# An antibody Fv against an ArsR family regulator

The surface covered by this antibody Fv was mostly helical, a mixture of charged and polar side chains bordered by hydrophobic residues on neighbouring strands. It belonged to an ArsR family transcriptional regulator from Nevskiaceae, and the sequence may represent one domain of that protein. All structures here were computed, and every change in binding was predicted rather than measured.

Target: MSKTYAQVVTEERRLQTLRLLAATKPDYRANSAILRDGLRAEHQHALSRDQMHTELAWLQEQGLLILEVVGSAVVASLTSRGLDVAEGTAEVPGVKRASALG

Starting design: VH: EVQLVESGGGLVQPGRSLTLSCGASGFTLGGNSMHWVRQAPGKGLEWVSGIMAGSDNKGYADSVKGRFIISRDNAKNSLYLHMRSLTAEDTALYYCAKLSPGDPGSGHTSRYWGQGTLVTVSS VL: QSVLTQPPSVSAAPGQKVAISCSGSTSNIEYGIVSWYQQFPGTAPKLLLYDNSKRASGIPDRFSGSKSGTSATLGITGLQTGDEAVYFCSTLDIVAQRYLFGGGTKLTVL

Computed backbone of the complex, before any changes:
């Protein structure tokens, strides 16, 4: 089955979310506001707060990151499987496959 | 067309075991987080168990932890709930469900429920 | 049992409006993603609203959803007798990683 435009865009956005977290090494951790800002600034994905949390919840359900509430912030931490997907050494349906050259 | 079809319910005695099955069509079950939700007669909905996409990480409600095991078989596109040590409090209609936000751009169509399979635990 | 709190029943006359509340916490209602379901007797739950406020396919705009803090609300205007059903809220608790359901609200149109 071919993918819709919306599916392609969302799969790309999911990969870029994981890459933003990977870029925070060695912590692999960022709050949802920083991720949202990064997606807008670097990848031109404009998301509302609710949309960002929807995407993060989906990524957590795939086992790619873990969410927690710290004070008034939602914080995402990349799992080892999430890092593998971000770097292209593993793949998950619903996330764009990372290329070796990025 | 997406379908979820539960089976395996029936009348069982307390202390016995039962395995429920859910066949999925119209989407790949293994790519999605899948859940069992139950509804006792005249009562509300209770989340029972879930299995995450890809990782097979599993969760259980406190009322069933240690007694129920969720699993799936991606080759058969099927979800299972193995229930042991059943009690009268487990009597309910058991639904197989996809509850997560789902695929991009299809969020409103990404939540699916089966019709349920009835489990009655009675002596 | 559900951990989200809903009133057990609400009622109003045809043509009027109702609001059904759903109370939770920061890890579920506030930061989670709220869905609303309609259930008629003897049928599976039917999705009304997803992603806090978006209507499922075929749901008329007289059904609306919102949330504020740890509380979510389903609004129904222009009530019809066919709206009599039980309404459930649901959300993912992002800390417990479990789906929660409200106890359900029976809507009576009279």
């Amino acid at each position: 089955m071919s993918k819709t435009y919306a599916q392609v865009v969302t799969e790309e956005r999911r990969l870029q979310t994981l890459r933003l977290l990977a870029a925070t090494k060695p912590d692999y951790r960022a709050n949802s506001a920083i991720l949202r800002d990064g997606l807008r600034a670097e990848h031109q994905h404009a998301l509302s707060r609710d949309q960002m949390h929807t995407e993060l919840a989906w990524l957590q359900e795939q086992g790619l990151l873990i969410l927690e509430v710290v004070g008034s912030a939602v914080v995402a931490s990349l799992t080892s499987r999430g890092l593998d997907v971000a770097e292209g050494t593993a793949e998950v349906p619903g996330v764009k496959r990372a290329s070796a050259l990025g | 067309e997406v379908q979820l079809v539960e089976s395996g319910g029936g009348l069982v005695q307390p202390g016995r075991s039962l395995t429920l099955s859910c066949g999925a069509s119209g989407f790949t079950l293994g790519g999605n987080s899948m859940h069992w939700v139950r509804q006792a007669p005249g009562k509300g909905l209770e989340w029972v168990s879930g299995i995450m996409a890809g990782s097979d990480n599993k969760g259980y409600a406190d009322s069933v932890k240690g007694r129920f095991i969720i699993s799936r078989d991606n080759a058969k596109n099927s979800l299972y709930l193995h229930m042991r040590s059943l009690t009268a409090e487990d009597t309910a209609l058991y639904y197989c469900a996809k509850l997560s936000p789902g695929d991009p751009g299809s969020g409103h169509t990404s939540r699916y429920w089966g019709q349920g399979t009835l489990v009655t635990v009675s002596s | 049992q559900s951990v989200l709190t809903q009133p057990p029943s609400v009622s109003a006359a045809p043509g009027q409006k109702v609001a059904i509340s759903c109370s939770g916490s920061t890890s579920n209602i506030e930061y989670g993603i709220v869905s609303w379901y309609q259930q008629f007797p003897g049928t599976a739950p039917k999705l009304l609203l997803y992603d806090n406020s978006k209507r499922a396919s075929g749901i008329p705009d007289r059904f609306s959803g919102s949330k504020s803090g740890t509380s979510a609300t389903l609004g129904i205007t222009g009530l019809q007798t066919g709206d009599e059903a039980v309404y459930f809220c649901s959300t993912l608790d992002i800390v417990a990683q479990r789906y929660l359901f409200g106890g359900g609200t029976k809507l009576t149109v009279l």

Binder residues are marked HC (heavy chain) or LC (light chain), and unmarked residues belong to the target. Numbering runs sequentially along each chain, without an antibody numbering scheme.

In the starting model, HC Ser33, HC Met52 and LC Tyr99 gathered around Glu61, while HC Pro104 rested on Thr10. LC Tyr31 and LC Ile94 covered the strand residues Val69 and Val74, LC Ile33 lay against Thr54, and LC Asn52 hydrogen-bonded to Asp50. Each mutant was made from the best design so far and compared with it.

## 1. HC Ser106→Asp

HC Ser106→Asp was expected to hurt binding. This CDR-H3 serine had no lasting contact with the target, and the aspartate mutant could not be placed reliably, so contacts offered no explanation. The starting design was retained.

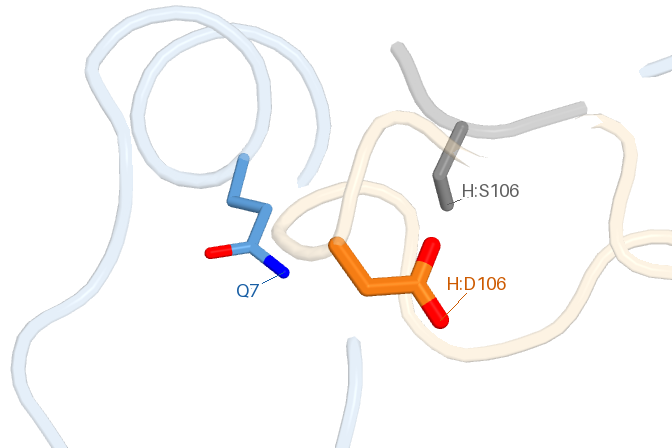
HC Ser106→Asp is overlaid on the earlier pose near Gln7, with the old side chain gray, the new one orange and target residues blue. Here and below, any dashes link polar atoms that lie close in one sampled model; the discussion ignores those that don't recur across predictions.

## 2. HC Asp103→Tyr

With HC Asp103→Tyr, also in CDR-H3, binding was expected to suffer badly. The aspartate had only grazed Arg14, and the mutant yielded no trustworthy pose. Losing a negative charge near an arginine may have mattered, as may the bulk of the ring. The edit was dropped.

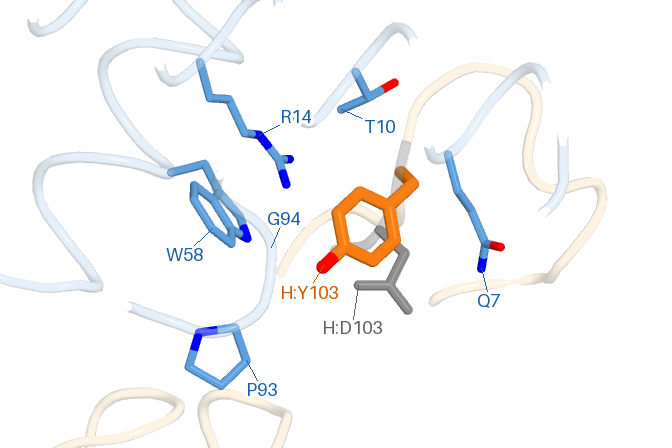
HC Asp103→Tyr is shown with Gln7, Thr10, Arg14 and Trp58.

## 3. HC Gly31→Ser/LC Tyr31→Phe

The pair HC Gly31→Ser/LC Tyr31→Phe was expected to help. In CDR-H1, serine brushed Gln62 just as glycine had. In CDR-L1, phenylalanine gave up the tyrosine's hydrogen bond to the Ser72 backbone but still lay against that residue and against Arg49, His53, Val69 and Val74, suggesting that the hydroxyl was dispensable.

Elsewhere, the HC Gly105 backbone gained a hydrogen bond to Gln7, and LC Glu30 formed a salt bridge with Arg49. Neither edit was tested alone, so the credit could not be divided. Both were carried forward in the best design so far.

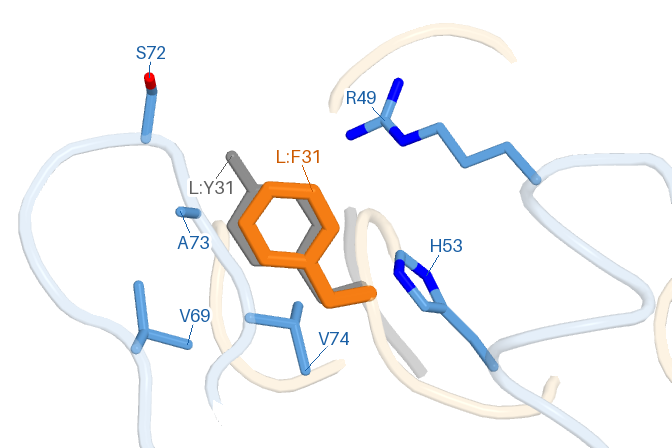
LC Tyr31→Phe is shown with Arg49, His53, Val69, Ser72 and Val74.

## 4. LC Gln97→Asn

Shortening a CDR-L3 side chain through LC Gln97→Asn was expected to hurt. Glutamine had packed against Gln60, whereas asparagine hardly reached it, and HC Pro101 lost its hold on Ala57 and Glu61. The amide remained, so length was probably what counted. Glutamine stayed.

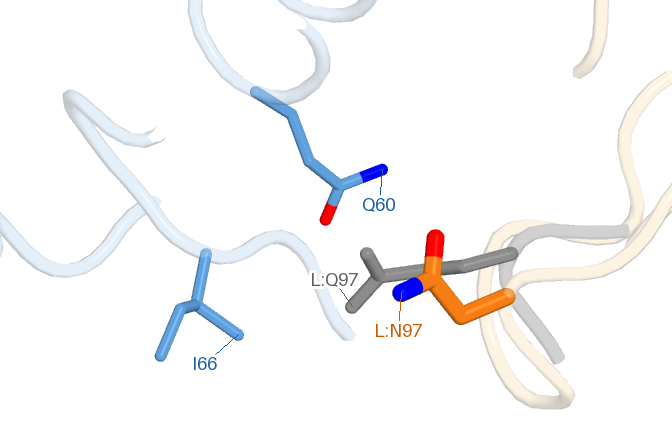
LC Gln97→Asn is shown with Gln60 and Ile66.

## 5. LC Ser27→His/LC Leu92→Phe

LC Ser27→His/LC Leu92→Phe was expected to do considerable harm. The CDR-L1 serine had skimmed Val69, and the CDR-L3 leucine had lightly touched Ala57 and Glu61. The mutant's position on the target was uncertain. Either larger side chain might have caused crowding, and neither was kept.

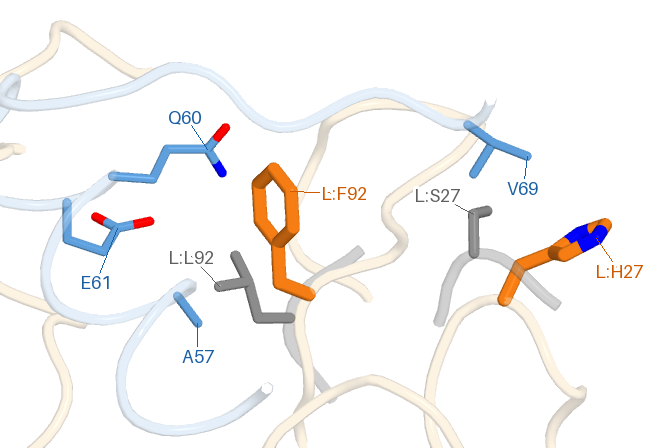
LC Ser27→His/LC Leu92→Phe is shown with Ala57, Gln60, Glu61 and Val69.

## 6. LC Glu30→Tyr

LC Glu30→Tyr was expected to hurt severely. This CDR-L1 glutamate had formed the salt bridge with Arg49, which a neutral tyrosine cannot make. That loss was a plausible cause, although no dependable pose emerged to confirm it. Glutamate was retained.

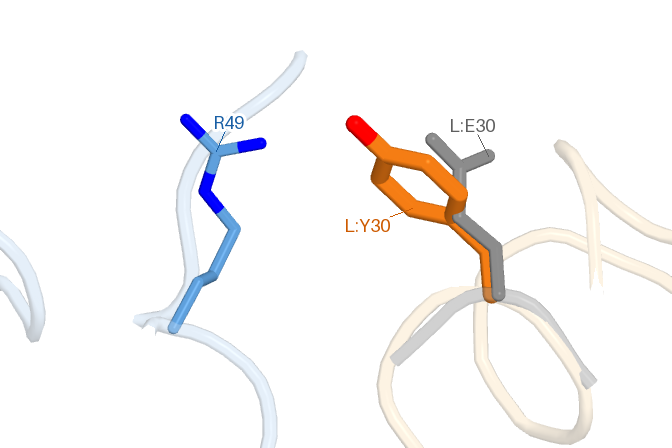
LC Glu30→Tyr is shown beside Arg49.

## 7. HC Ala53→Lys

A large loss of binding was expected from HC Ala53→Lys. The CDR-H2 alanine had nestled against Gln62 and shared a backbone-to-backbone hydrogen bond with Glu61. Such a close approach may leave little room for lysine, though the mutant complex was too uncertain to show this. The edit was discarded.

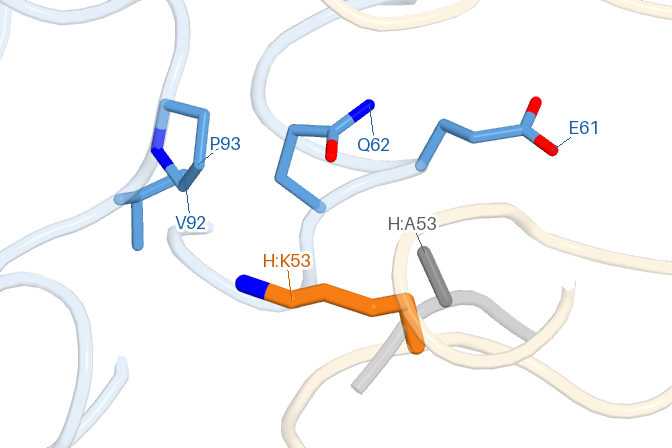
HC Ala53→Lys is shown with Glu61, Gln62, Val92 and Pro93.

## 8. LC Asn52→Asp

LC Asn52→Asp, in CDR-L2, was expected to hurt greatly. In the best design so far, the asparagine made only glancing contact with Asp50, and the mutant had no reliable placement. Because the two side chains are nearly the same size, repulsion between carboxylates was the likelier explanation. Asparagine remained.

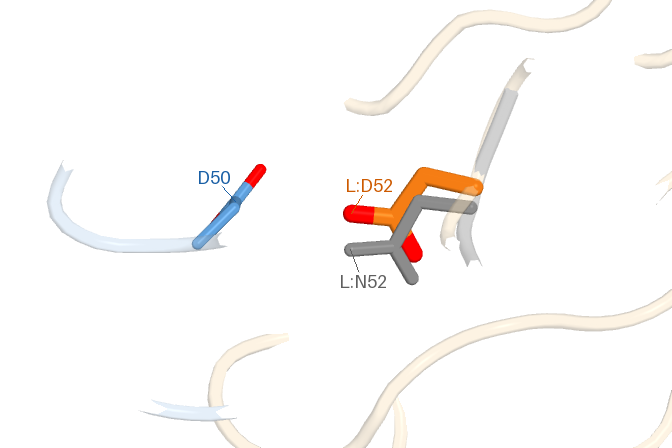
LC Asn52→Asp is overlaid on the earlier pose beside Asp50.

## 9. HC Pro101→Gly

Binding was expected to suffer from HC Pro101→Gly. The CDR-H3 proline had sat against Ala57, Trp58 and Glu61, while glycine kept only a faint touch on Trp58. The hydrogen bond from HC Gly105 to Gln7 also disappeared. The proline ring probably supplied both packing surface and loop rigidity, and it was kept.

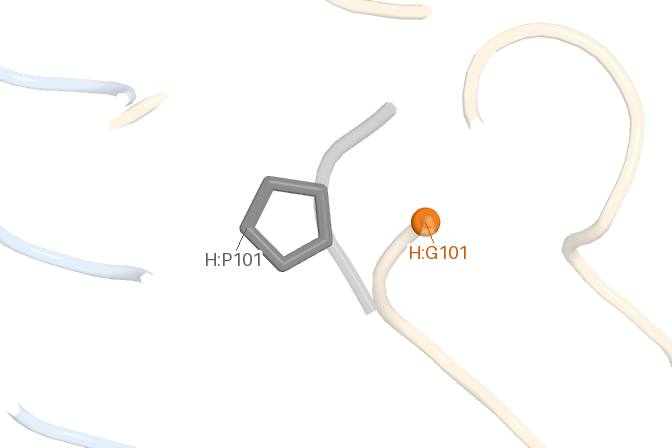
HC Pro101→Gly is shown with the old binder overlaid on the new pose, and no target residue near enough to draw.

## 10. HC Ser100→Gly/LC Phe31→Leu

Together, HC Ser100→Gly/LC Phe31→Leu were expected to hurt substantially. The CDR-H3 serine had hydrogen-bonded to Glu61, but glycine made no persistent contact. Leucine still covered Val69 and Val74 and made a backbone hydrogen bond to His53, yet lacked the ring's packing against Arg49, His53 and Ser72. HC Pro101 also traded Glu61 for Thr54. Either edit could have been responsible, and both were dropped.

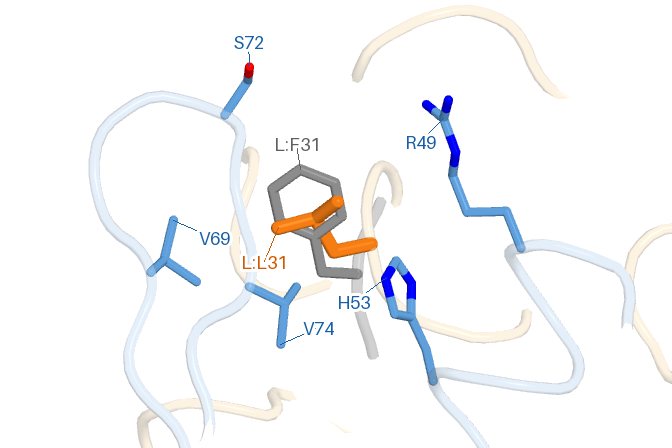
LC Phe31→Leu is shown with Arg49, His53, Val69, Ser72 and Val74.

## 11. HC Ser33→Thr/LC Ile33→Thr

HC Ser33→Thr/LC Ile33→Thr was expected to be very damaging. The CDR-H1 serine had hydrogen-bonded to the Glu61 backbone, and the CDR-L1 isoleucine had rested on Thr54. No credible pose was found for the mutant. An added methyl might have crowded the first site, or a smaller, more polar side chain might have weakened the second. Neither edit was adopted.

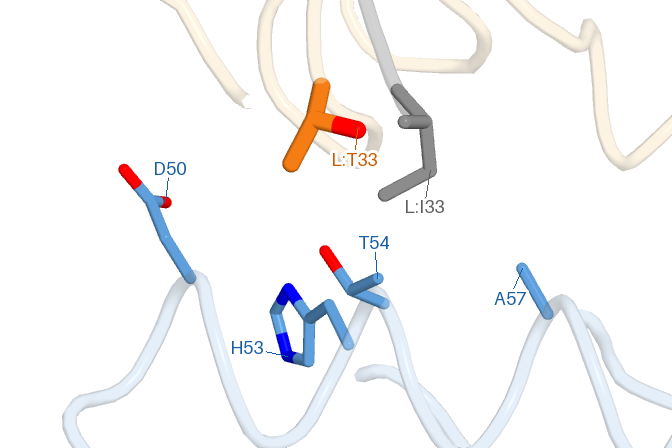
LC Ile33→Thr is shown with Asp50, His53, Thr54 and Ala57.

## 12. LC Tyr99→His

LC Tyr99→His was expected to hurt. The CDR-L3 tyrosine had hydrogen-bonded to Glu61, which the shorter histidine scarcely reached. New hydrogen bonds appeared from HC Ser33 to Glu61, and from the backbones of HC Gly102 and HC Pro104 to Trp58 and Gln7 respectively. Apparently these did not compensate, and tyrosine stayed.

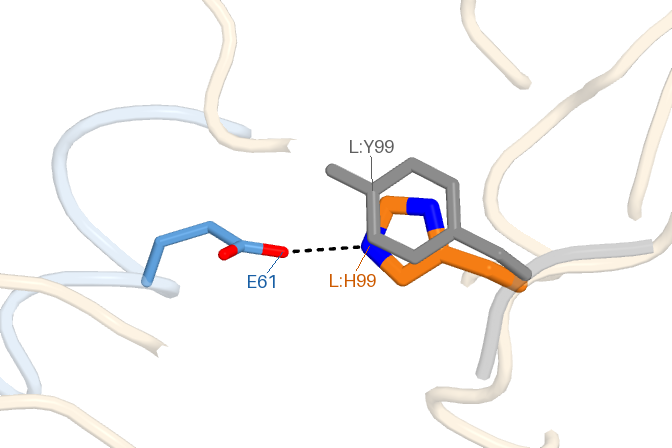
LC Tyr99→His is shown beside Glu61.

## 13. HC Gly105→Arg/LC Asp51→His

A heavy cost in binding was expected for HC Gly105→Arg/LC Asp51→His. The CDR-H3 glycine had bonded to Gln7 through its backbone, while the CDR-L2 aspartate had only brushed Thr54. Arginine might have disturbed a loop shape that needed glycine, but without a reliable pose or separate tests, the cause stayed open. Both edits were set aside.

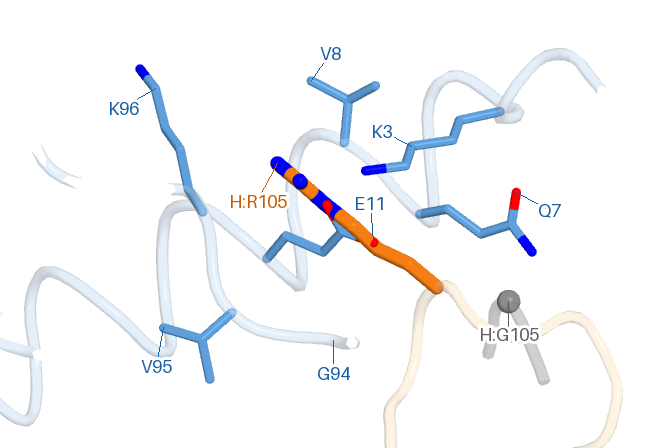
HC Gly105→Arg is overlaid on the earlier pose near Lys3, Gln7, Glu11 and Gly94.

## 14. HC Ser31→Asp/HC Gly105→Arg

HC Ser31→Asp/HC Gly105→Arg was expected to hurt badly. The serine had lightly touched Gln62, the glycine had bonded to Gln7, and the mutant could not be positioned with confidence. Its reappearance in a poor mutant cast suspicion on the arginine, although the accompanying edit might have been harmful each time. The best design so far was unchanged.

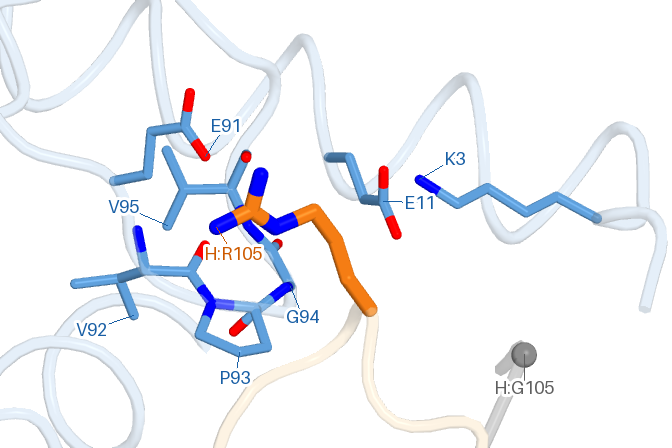
HC Gly105→Arg is overlaid on the earlier pose near Lys3, Glu11, Pro93 and Gly94.

## 15. HC Pro104→Tyr

HC Pro104→Tyr was expected to help greatly. The CDR-H3 proline had by now only skimmed Thr10, whereas tyrosine packed against Gln7, Thr10, Glu11 and Gly94 and hydrogen-bonded to Glu11. A broad ring with a polar tip seemed to suit this underused surface, outweighing the lost contacts of HC Gly105 with Gln7 and LC Ile94 with Val69. The edit was kept.

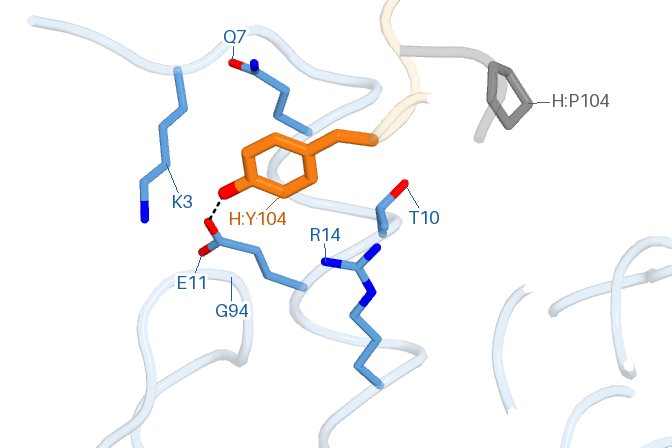
HC Pro104→Tyr is shown with the old binder overlaid on the new pose, near Gln7, Thr10, Glu11 and Gly94.

## What the predictions favored

The best design overall carried HC Gly31→Ser/HC Pro104→Tyr/LC Tyr31→Phe. It was expected to bind far better than the start, and its interface was modelled with moderate confidence.

Final design: VH: EVQLVESGGGLVQPGRSLTLSCGASGFTLGSNSMHWVRQAPGKGLEWVSGIMAGSDNKGYADSVKGRFIISRDNAKNSLYLHMRSLTAEDTALYYCAKLSPGDYGSGHTSRYWGQGTLVTVSS VL: QSVLTQPPSVSAAPGQKVAISCSGSTSNIEFGIVSWYQQFPGTAPKLLLYDNSKRASGIPDRFSGSKSGTSATLGITGLQTGDEAVYFCSTLDIVAQRYLFGGGTKLTVL

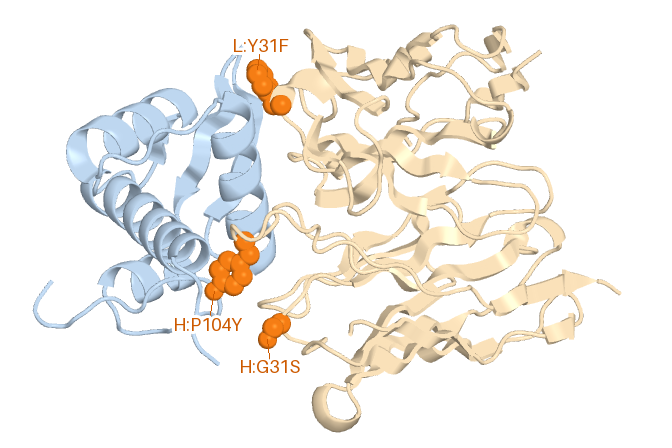
The final complex is shown with the target pale blue, the binder pale orange and side chains differing from the start as orange spheres.

Around Glu61, the predictions favored hydrogen bonds from HC Ser33, LC Tyr99 and the backbone of a small HC Ala53, with packing from HC Met52 and HC Pro101. On either side they favored aromatic rings: HC Tyr104 reaching Glu11, and LC Phe31 covering His53, Val69 and Val74. Hydrophobic LC Ile33 and LC Ile94 met Thr54 and the strands respectively, while Gln60 suited the full length of LC Gln97. Asp50 paired with the framework residue LC Lys67 in the final model.

The predictions disfavored negative charge at LC 52 or HC 106, tyrosine in place of acidic HC Asp103 or LC Glu30, lysine at HC 53, and shorter side chains at HC 101, LC 97 or LC 99. Arginine at HC 105 remained suspect, though it was never tested alone.